Substitutions in a minibinder against a Suillus lectin

The target was a fucose-specific lectin from the mushroom genus Suillus, and the sequence used may represent one domain of the protein.

Target sequence: MSDLLPTNFVGTAGAAVQTTDGNCRVYFQNKEYQIYQMMLTDPTSTTYTLQNLMTSPLPTARINTPIAAVSWSELQEIRVYYITADSKVQEMYFSKSGGMHKGHVLGTAVENSAFLYAQVAVKPRLVVRVGFQSSADPKTITEAVWDAGWKTRVL

Starting minibinder, 63 residues: QDEEEEDEIEIRLDTALYRYEDFLEVVEEENGDGDAEFDEEDAERAEEMRAEMASLLAQLAAQ

The two are predicted to dock like this:
């Protein structure tokens, strides 16, 4: 794996999720600005498998987008969040039974924002929280929350 | 009844609801504002998702 990351700006984002056994998925933006998954299914291996995730109908990623990810059920479910070229916070989701899909649009981020986080809890019920710097309320954190439906709050 | 099994069913149901609502939003966005008609592939997928949720609800009710 050489010549993989963009070098025309300083710093690029990555995010990772894993099983308790250390099987992992790593998400990054490559030199062509596509979001890739880097997969390790054997934690004792040094060989990763790469996959370009940016296929139709996923919207184009912003150059130098932040990336956040969460997973549950030992990677049977994964959610990946990035910022699109038109400043939308976009969800991608993977399920073992259904493959990769375009998900919810969580809101609009300020231009050039690097602020993005994701968190999940599965007990007592599934809750996913995604924080970003919104264009509407840029002085604080806006949080989109899945809790039996999407809701948004300004912190 | 096994509390661990019941917890697993609840996680699966919550997950299925999450997938279903994301799917509906994407289909609606792709078809624009207003009532969007499913094509055959989307209609079949929607029915599979609803069937999964119904099965999980039945399993939970049997606890």
């Amino acid at each position: 794996m050489s010549d993989l990351l963009p070098t025309n700006f300083v710093g690029t984002a990555g995010a990772a999720v894993q099983t308790t056994d250390g099987n992992c998925r790593v998400y990054f933006q490559n030199k062509e600005y596509q979001i890739y998954q880097m997969m390790l299914t054997d934690p004792t291996s040094t060989t990763y498998t790469l996959q370009n995730l940016m296929t139709s109908p996923l919207p184009t990623a912003r150059i130098n987008t932040p990336i956040a990810a969460v997973s549950w059920s030992e990677l049977q479910e994964i959610r990946v969040y990035y910022i699109t070229a038109d400043s939308k916070v976009q969800e991608m989701y993977f399920s073992k039974s259904g493959g990769m899909h375009k998900g919810h649009v969580l809101g609009t981020a300020v231009e050039n924002s690097a602020f993005l986080y994701a968190q999940v809890a599965v007990k007592p019920r599934l809750v996913v929280r995604v924080g970003f710097q919104s264009s509407a309320d840029p002085k604080t954190i806006t949080e989109a929350v899945w809790d039996a439906g999407w809701k948004t709050r300004v912190l | 009844q096994d509390e661990e099994e019941e917890d697993e069913i609840e996680i699966r149901l919550d997950t299925a609801l999450y997938r279903y609502e994301d799917f509906l939003e994407v289909v609606e966005e792709e078809n624009g504002d207003g009532d969007a008609e499913f094509d055959e592939e989307d209609a079949e997928r929607a029915e599979e998702m609803r069937a999964e949720m119904a099965s999980l609800l039945a399993q939970l009710a049997a606890q």

The site lay mostly on the target's strands and included the aromatic W72, Y93, W146 and W150 and the charged E77, R79, E91 and K102, with a loop supplying V122, K123 and L126. The binder's first helix ran across it, from D7 beside target K123 to E29 beside target K102. Every structure and binding outcome here came from prediction, and none was measured. Substitutions always refer to the binder, and the starting design served as the first running best.

Trial 1 made Y18V and E25S, and computed binding went down sharply. Binder Y18 had sat among target W72, R79, E91, L126, V128, W146 and W150, hydrogen bonding to Y81 and E91, while binder E25 had hydrogen bonded to target H104. The variant could not be placed reliably on the target. Valine is short and a poor helix former, so it may have left that largely hydrophobic pocket underfilled, although this trial did not separate the substitutions.

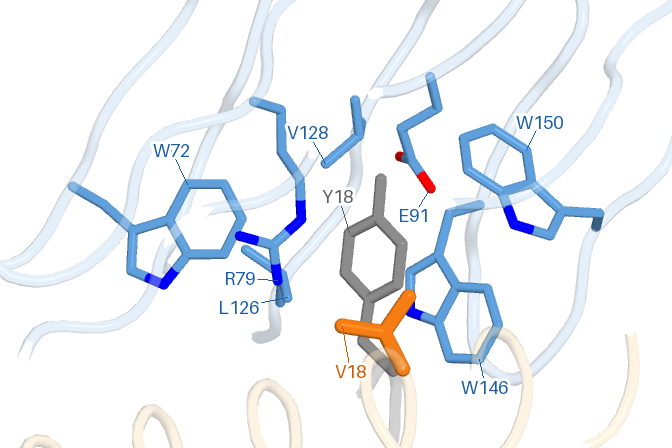
Y18V, with the old side chain in gray, the new one in orange, and target residues including W72, W146 and W150 in blue. Dashes in these pictures mark polar contacts in a single prediction; the text follows the consensus of the predictions, so the two can differ.

Trial 2, D7E with E29D, was predicted to be neutral. Glutamate at binder position 7 preserved the salt bridge to target K123, whereas the shorter aspartate at 29 lost the one to target K102. That bridge at the edge of the site seemed to count for little. Neither substitution was kept.

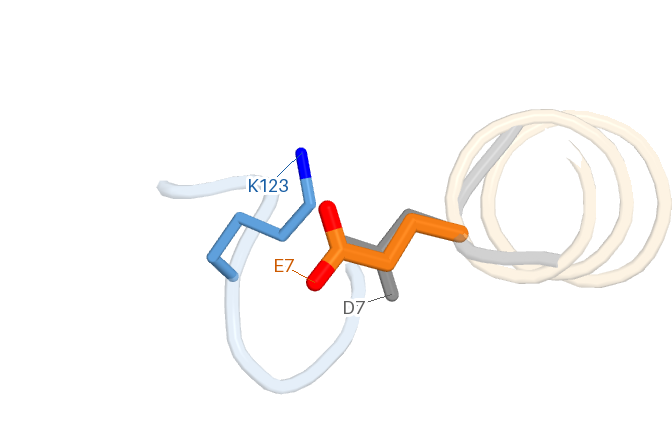
D7E beside target K123.

Trial 3 combined E21H and E25S, and was predicted to strengthen binding. The histidine lay against target W146, as the glutamate had. The serine kept the hydrogen bond to target H104 without the wider side-chain contact, and binder D22 lost touch with target G103. No new contact explained the gain, though removing negative charge from a very acidic helix may have helped. Both substitutions entered the running best, and the tolerance of S25 here pointed to Y18V as the likelier problem in trial 1.

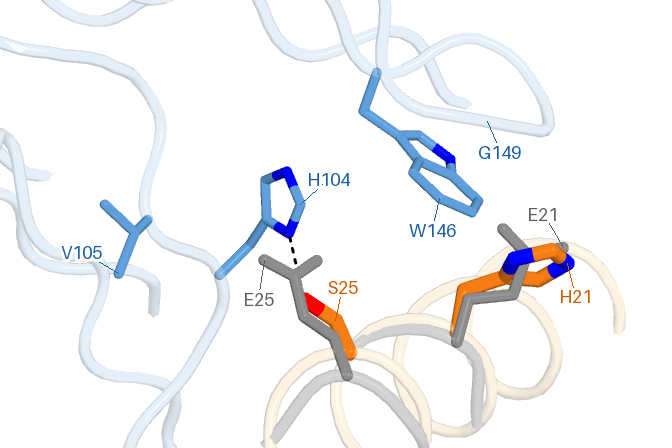
E21H and E25S with target H104, V105, W146 and G149.

Trial 4 introduced T15E, and computed binding stayed about level. Like the threonine, the glutamate hydrogen bonded to target W72, and it added a bond to target S73. It also brought negative charge close to target E77, while binder D7 and I11 lost their packing against target K123 and V122. Gains and costs may have cancelled, and T15 stayed.

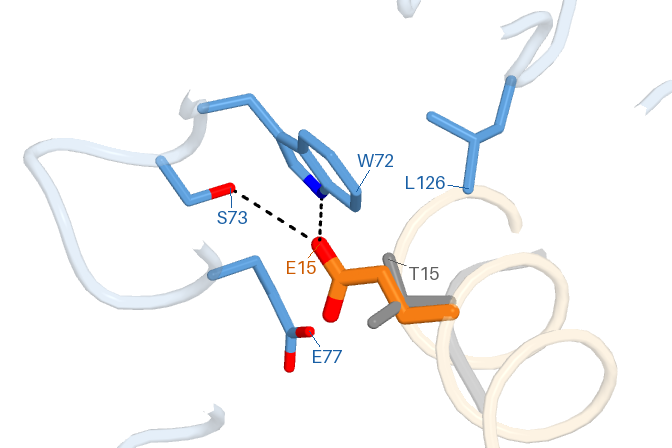
T15E among target W72, S73, E77 and L126.

In trial 5, L17M and Y18N were predicted to be strongly deleterious. Binder L17 had rested against target W146 and A148, next to the pocket holding binder Y18, and the variant had no dependable binding geometry. A small polar asparagine would plausibly suit those tryptophan walls poorly, though a contribution from L17M could not be excluded.

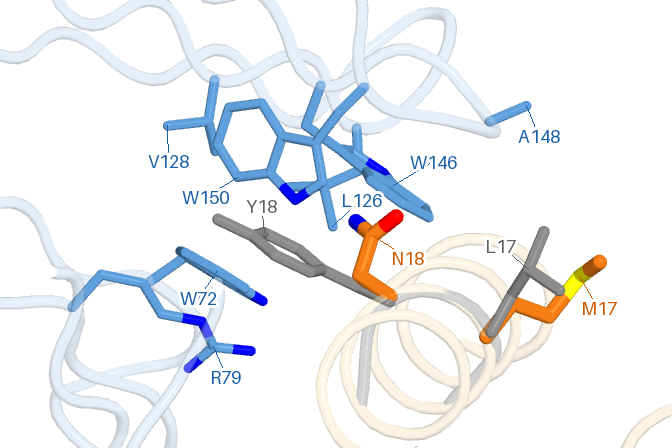
Y18N and L17M laid onto the earlier design's pose, near target W72, W146, A148 and W150.

Trial 6, D14Y alone, was predicted to weaken binding. The aspartate had hydrogen bonded to the backbone of target L126. The tyrosine lay along target R125 and L126 but made no such bond, which suggested that a short polar group meeting this loop's backbone was worth more than a ring covering its surface.

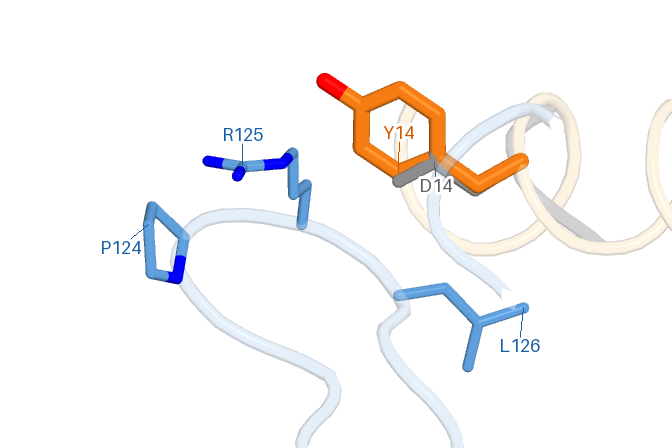
D14Y beside target P124, R125 and L126.

With R19L and S25Q in trial 7, computed binding went down. The leucine retained the arginine's contacts with target Y93 and S95 but could not form its salt bridge to target E77. The glutamine touched target H104 without the serine's hydrogen bond, and binder E29 bonded to that histidine instead. Either lost polar interaction could have accounted for the decline.

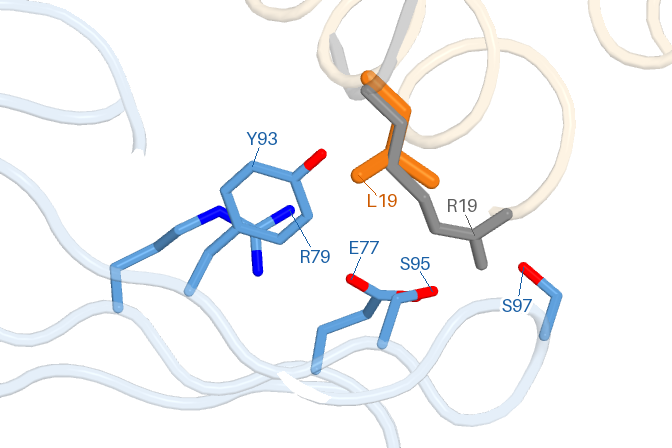
R19L with target E77, R79, Y93, S95 and S97.

Trial 8 paired Y18L with E29V and was predicted to be deleterious. The leucine still reached target W72, L126, W146 and W150, but gave up the contacts with R79, E91 and V128 and the hydrogen bonds to Y81 and E91. Binder L17 also lost target A148. Binder E29 had only grazed target K102 and V105 in the running best, and valine there made no lasting contact, so incomplete filling of the pocket seemed the likelier cause. The drop was smaller than in the variants carrying V18 or N18.

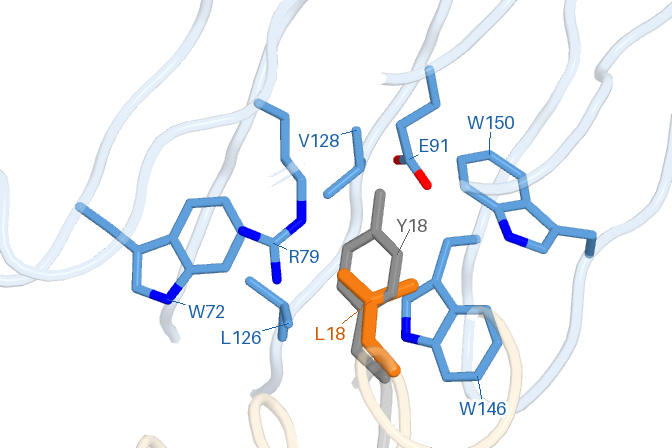
Y18L among target W72, R79, E91, L126, V128, W146 and W150.

Trial 9 made T15S, and computed binding went up. The serine kept the hydrogen bond to target W72 and the contact with target E77, while binder R19 gained packing against that same glutamate and binder D22 regained target G103. Removing threonine's methyl group while keeping its hydroxyl may have let the helix settle more comfortably on the strands. The running best now carried T15S, E21H and E25S.

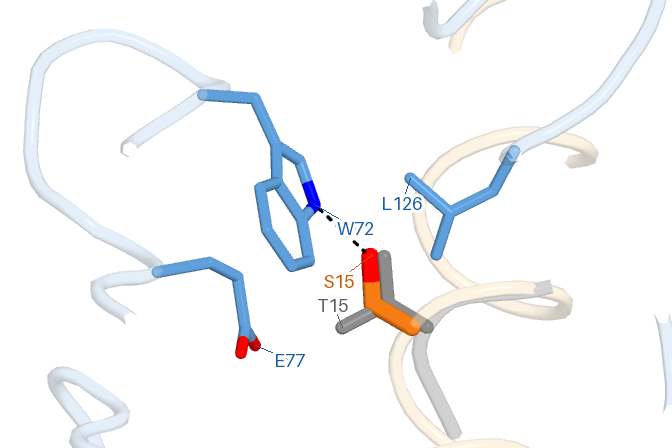
T15S beside target W72, E77 and L126.

Trial 10, L17K, was predicted to be neutral and was not carried forward. The leucine had leaned on target W146, which the lysine only brushed. That hydrophobic contact appeared dispensable, perhaps because binder residues 18 and 21 also covered the tryptophan.

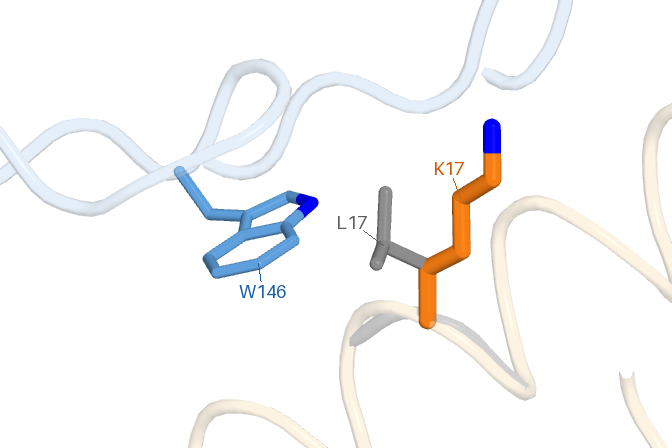
L17K next to target W146.

In trial 11, E8R and D39T left computed binding essentially unchanged. Binder position 8 had made no stable contact, but arginine there hydrogen bonded to the backbone of target V122 and P124, and binder I11 reached target R125. Meanwhile binder D7 lost its salt bridge and packing with target K123, and binder R19 its packing with target E77. Position 39, in a binder loop, remained off the interface. One grip on the target loop had apparently been traded for another, and the running best stood.

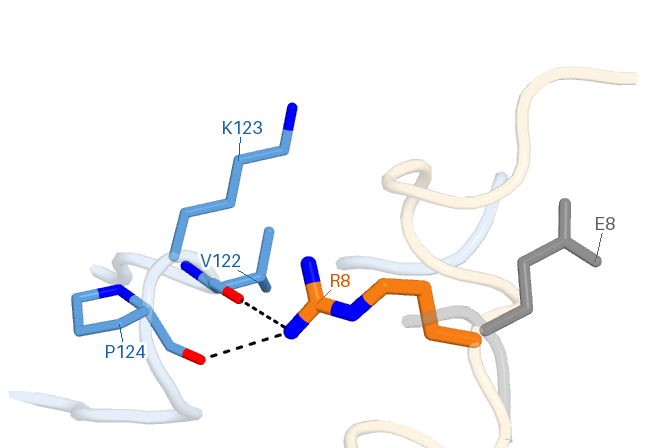
E8R with target V122, K123 and P124.

Trial 12 brought together D7T, F23A, E29A and R45P, and was predicted to weaken binding greatly. The salt bridges from binder D7 and E29 to target K123 and K102 disappeared. R45, in the binder's second helix, had hydrogen bonded to target Y93 and lain against target H101, and proline did neither. Binder position 23 only skimmed target Y93 before and after, while binder D22 lost its hydrogen bond to target W150. Proline within a helix and the removal of a bulky phenylalanine could also have disturbed the fold, but no single cause was isolated.

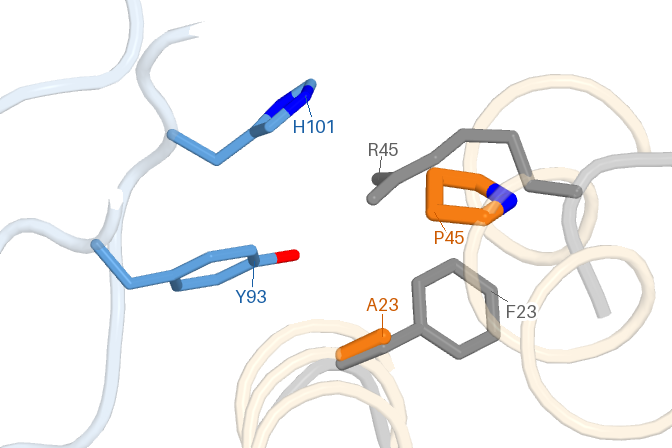
R45P and F23A near target Y93 and H101.

Trial 13 brought together Y18M, D35S, E44V and Q63L, and was predicted to be beneficial. The methionine contacted target W72, R79, L126, V128, W146 and W150, without tyrosine's hydrogen bonds to target Y81 and E91, and binder D22 lost target G103. Unlike leucine, the long, flexible methionine still reached target R79 and V128, suggesting that reach and hydrophobic fit mattered more in this pocket than a hydroxyl. Binder positions 35, 44 and 63 had no persistent target contact before or after, but changes in charge or fold there could have contributed, so Y18M could not take sole credit. All four substitutions joined the running best.

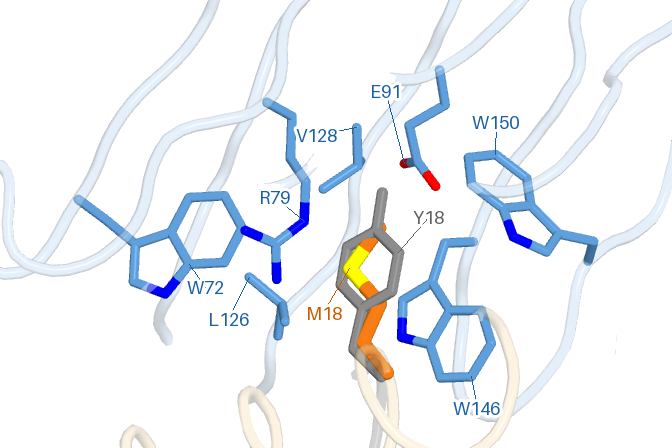
Y18M among target W72, R79, E91, L126, V128, W146 and W150.

Trial 14, D7E with L17R, was predicted to leave binding about the same. The glutamate held the salt bridge to target K123 without the aspartate's packing, and the arginine made only glancing contact with target W146. As in trial 2, either acid seemed adequate opposite the lysine. Neither substitution was retained.

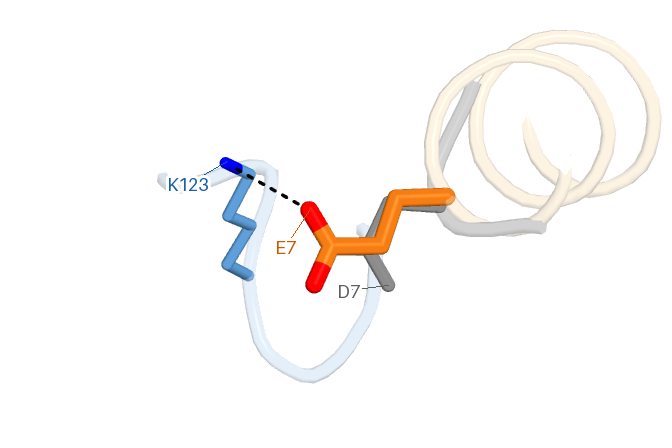
D7E opposite target K123.

Trial 15 applied L17K to the running best that now held M18, and computed binding held steady. Contact with target W146 again faded to a light touch, so the leucine appeared no more necessary beside methionine than beside tyrosine. L17 remained in place.

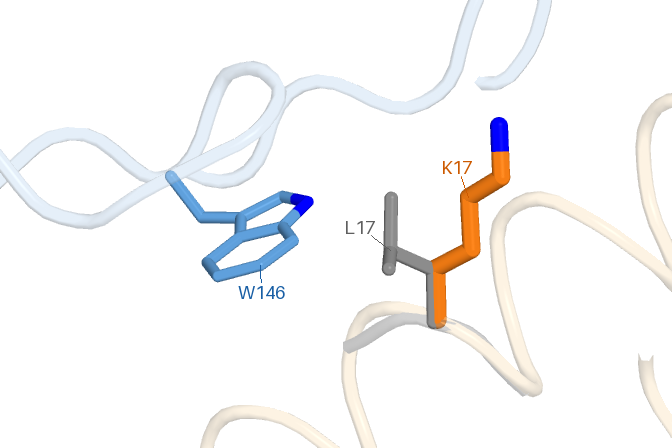
L17K alongside target W146.

Trial 16 made S15R, R19V, D22A and M49Q, and computed binding went down steeply. Binder S15 had hydrogen bonded to target W72, binder R19 had paired with target E77, and binder D22 had hydrogen bonded to target W150. Binder M49 had scarcely met target Y93. No trustworthy arrangement of the complex emerged, so new contacts could not be read. Stripping the polar interactions around the pocket while putting a large arginine in serine's place was a plausible explanation, though the share of each substitution was unknown.

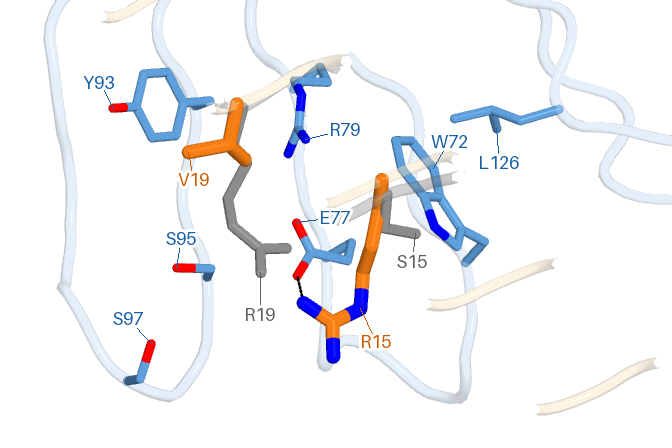
S15R and R19V with target residues including W72, E77, R79, Y93 and S95.

In trial 17, Q1N and L17K were predicted to be neutral. The binder's first residue did not engage the target as either amide, and the lysine once more loosened the contact with target W146 at no evident cost. The running best was unchanged.

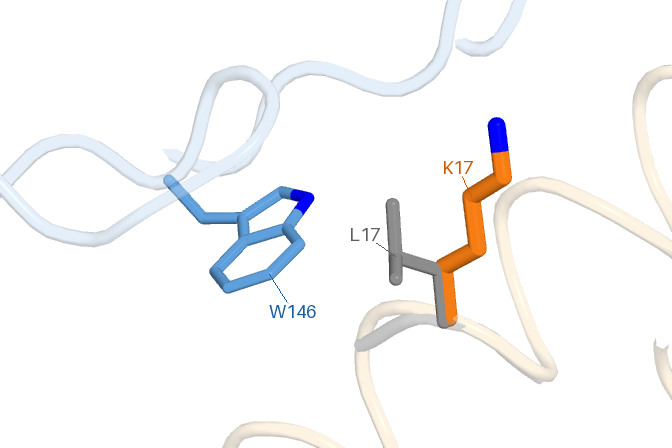
L17K shown with target W146.

Trial 18 introduced E6I, with no appreciable change in computed binding, and it was not kept. Although position 6 belonged to the binder's first helix, neither side chain held a contact with the target, so the added hydrophobic surface presumably had no partner there.

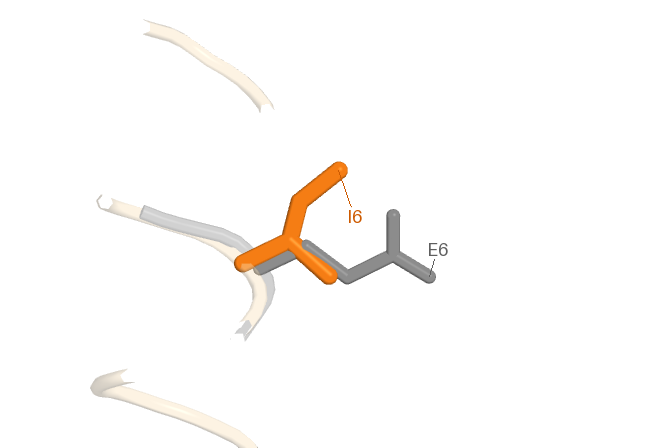
E6I, with no target residue close enough to be drawn.

Trial 19 combined Q1N, D7E, L17R and M53I, and was predicted to be neutral. Binder E7 maintained the salt bridge to target K123, binder R17 only just reached target W146, and binder positions 1 and 53 stayed out of the interface. This agreed with trials 14 and 17, and none of the substitutions was adopted.

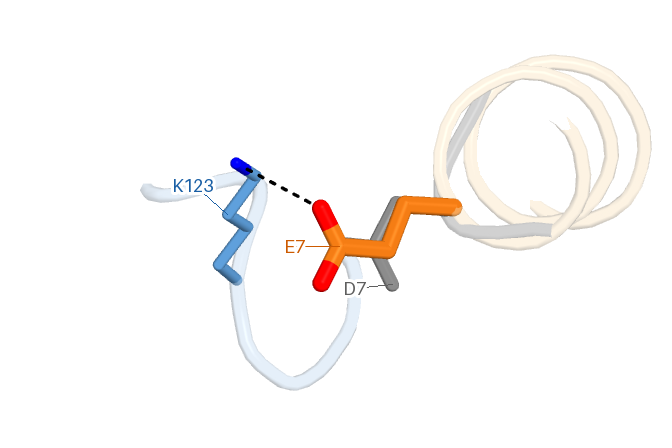
D7E shown with target K123.

The overall best was the design from trial 13, carrying T15S, Y18M, E21H, E25S, D35S, E44V and Q63L. Its computed binding was far better than that of the starting design, and its interface was predicted with confidence.

Final sequence: QDEEEEDEIEIRLDSALMRYHDFLSVVEEENGDGSAEFDEEDAVRAEEMRAEMASLLAQLAAL

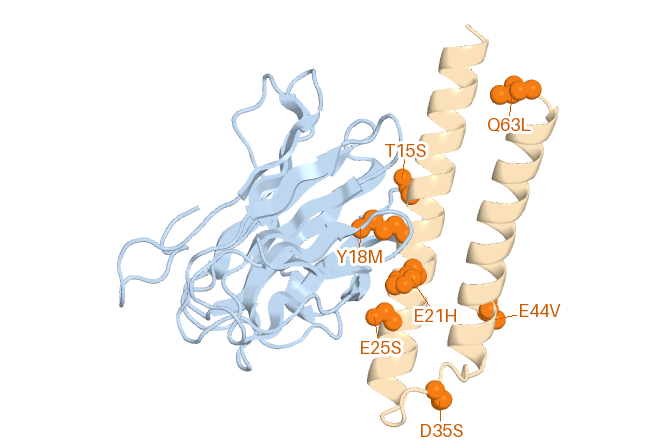
The whole final complex, with the target in pale blue, the binder in pale orange, and side chains that differ from the start as orange spheres.

The predictions favored a helix that placed a long, largely hydrophobic side chain from binder position 18 among target W72, L126, V128, W146 and W150. Methionine was in the best design and tyrosine also served. Around it they favored polar binder residues: aspartate at 14 for the backbone of target L126, serine at 15 for target W72 and, on evidence from combined substitutions only, arginine at 19 for target E77, aspartate at 22 for target W150, histidine at 21 against target W146, serine at 25 for target H104, and arginine at 45 for target Y93.

The margins were more permissive. Binder position 7 accepted either acid opposite target K123, and position 17 accepted leucine, lysine or arginine. The predictions disfavored tyrosine at binder position 14, along with variants that put valine, asparagine or, less severely, leucine at 18, that removed several polar contacts together, or that included proline at 45 in the second helix.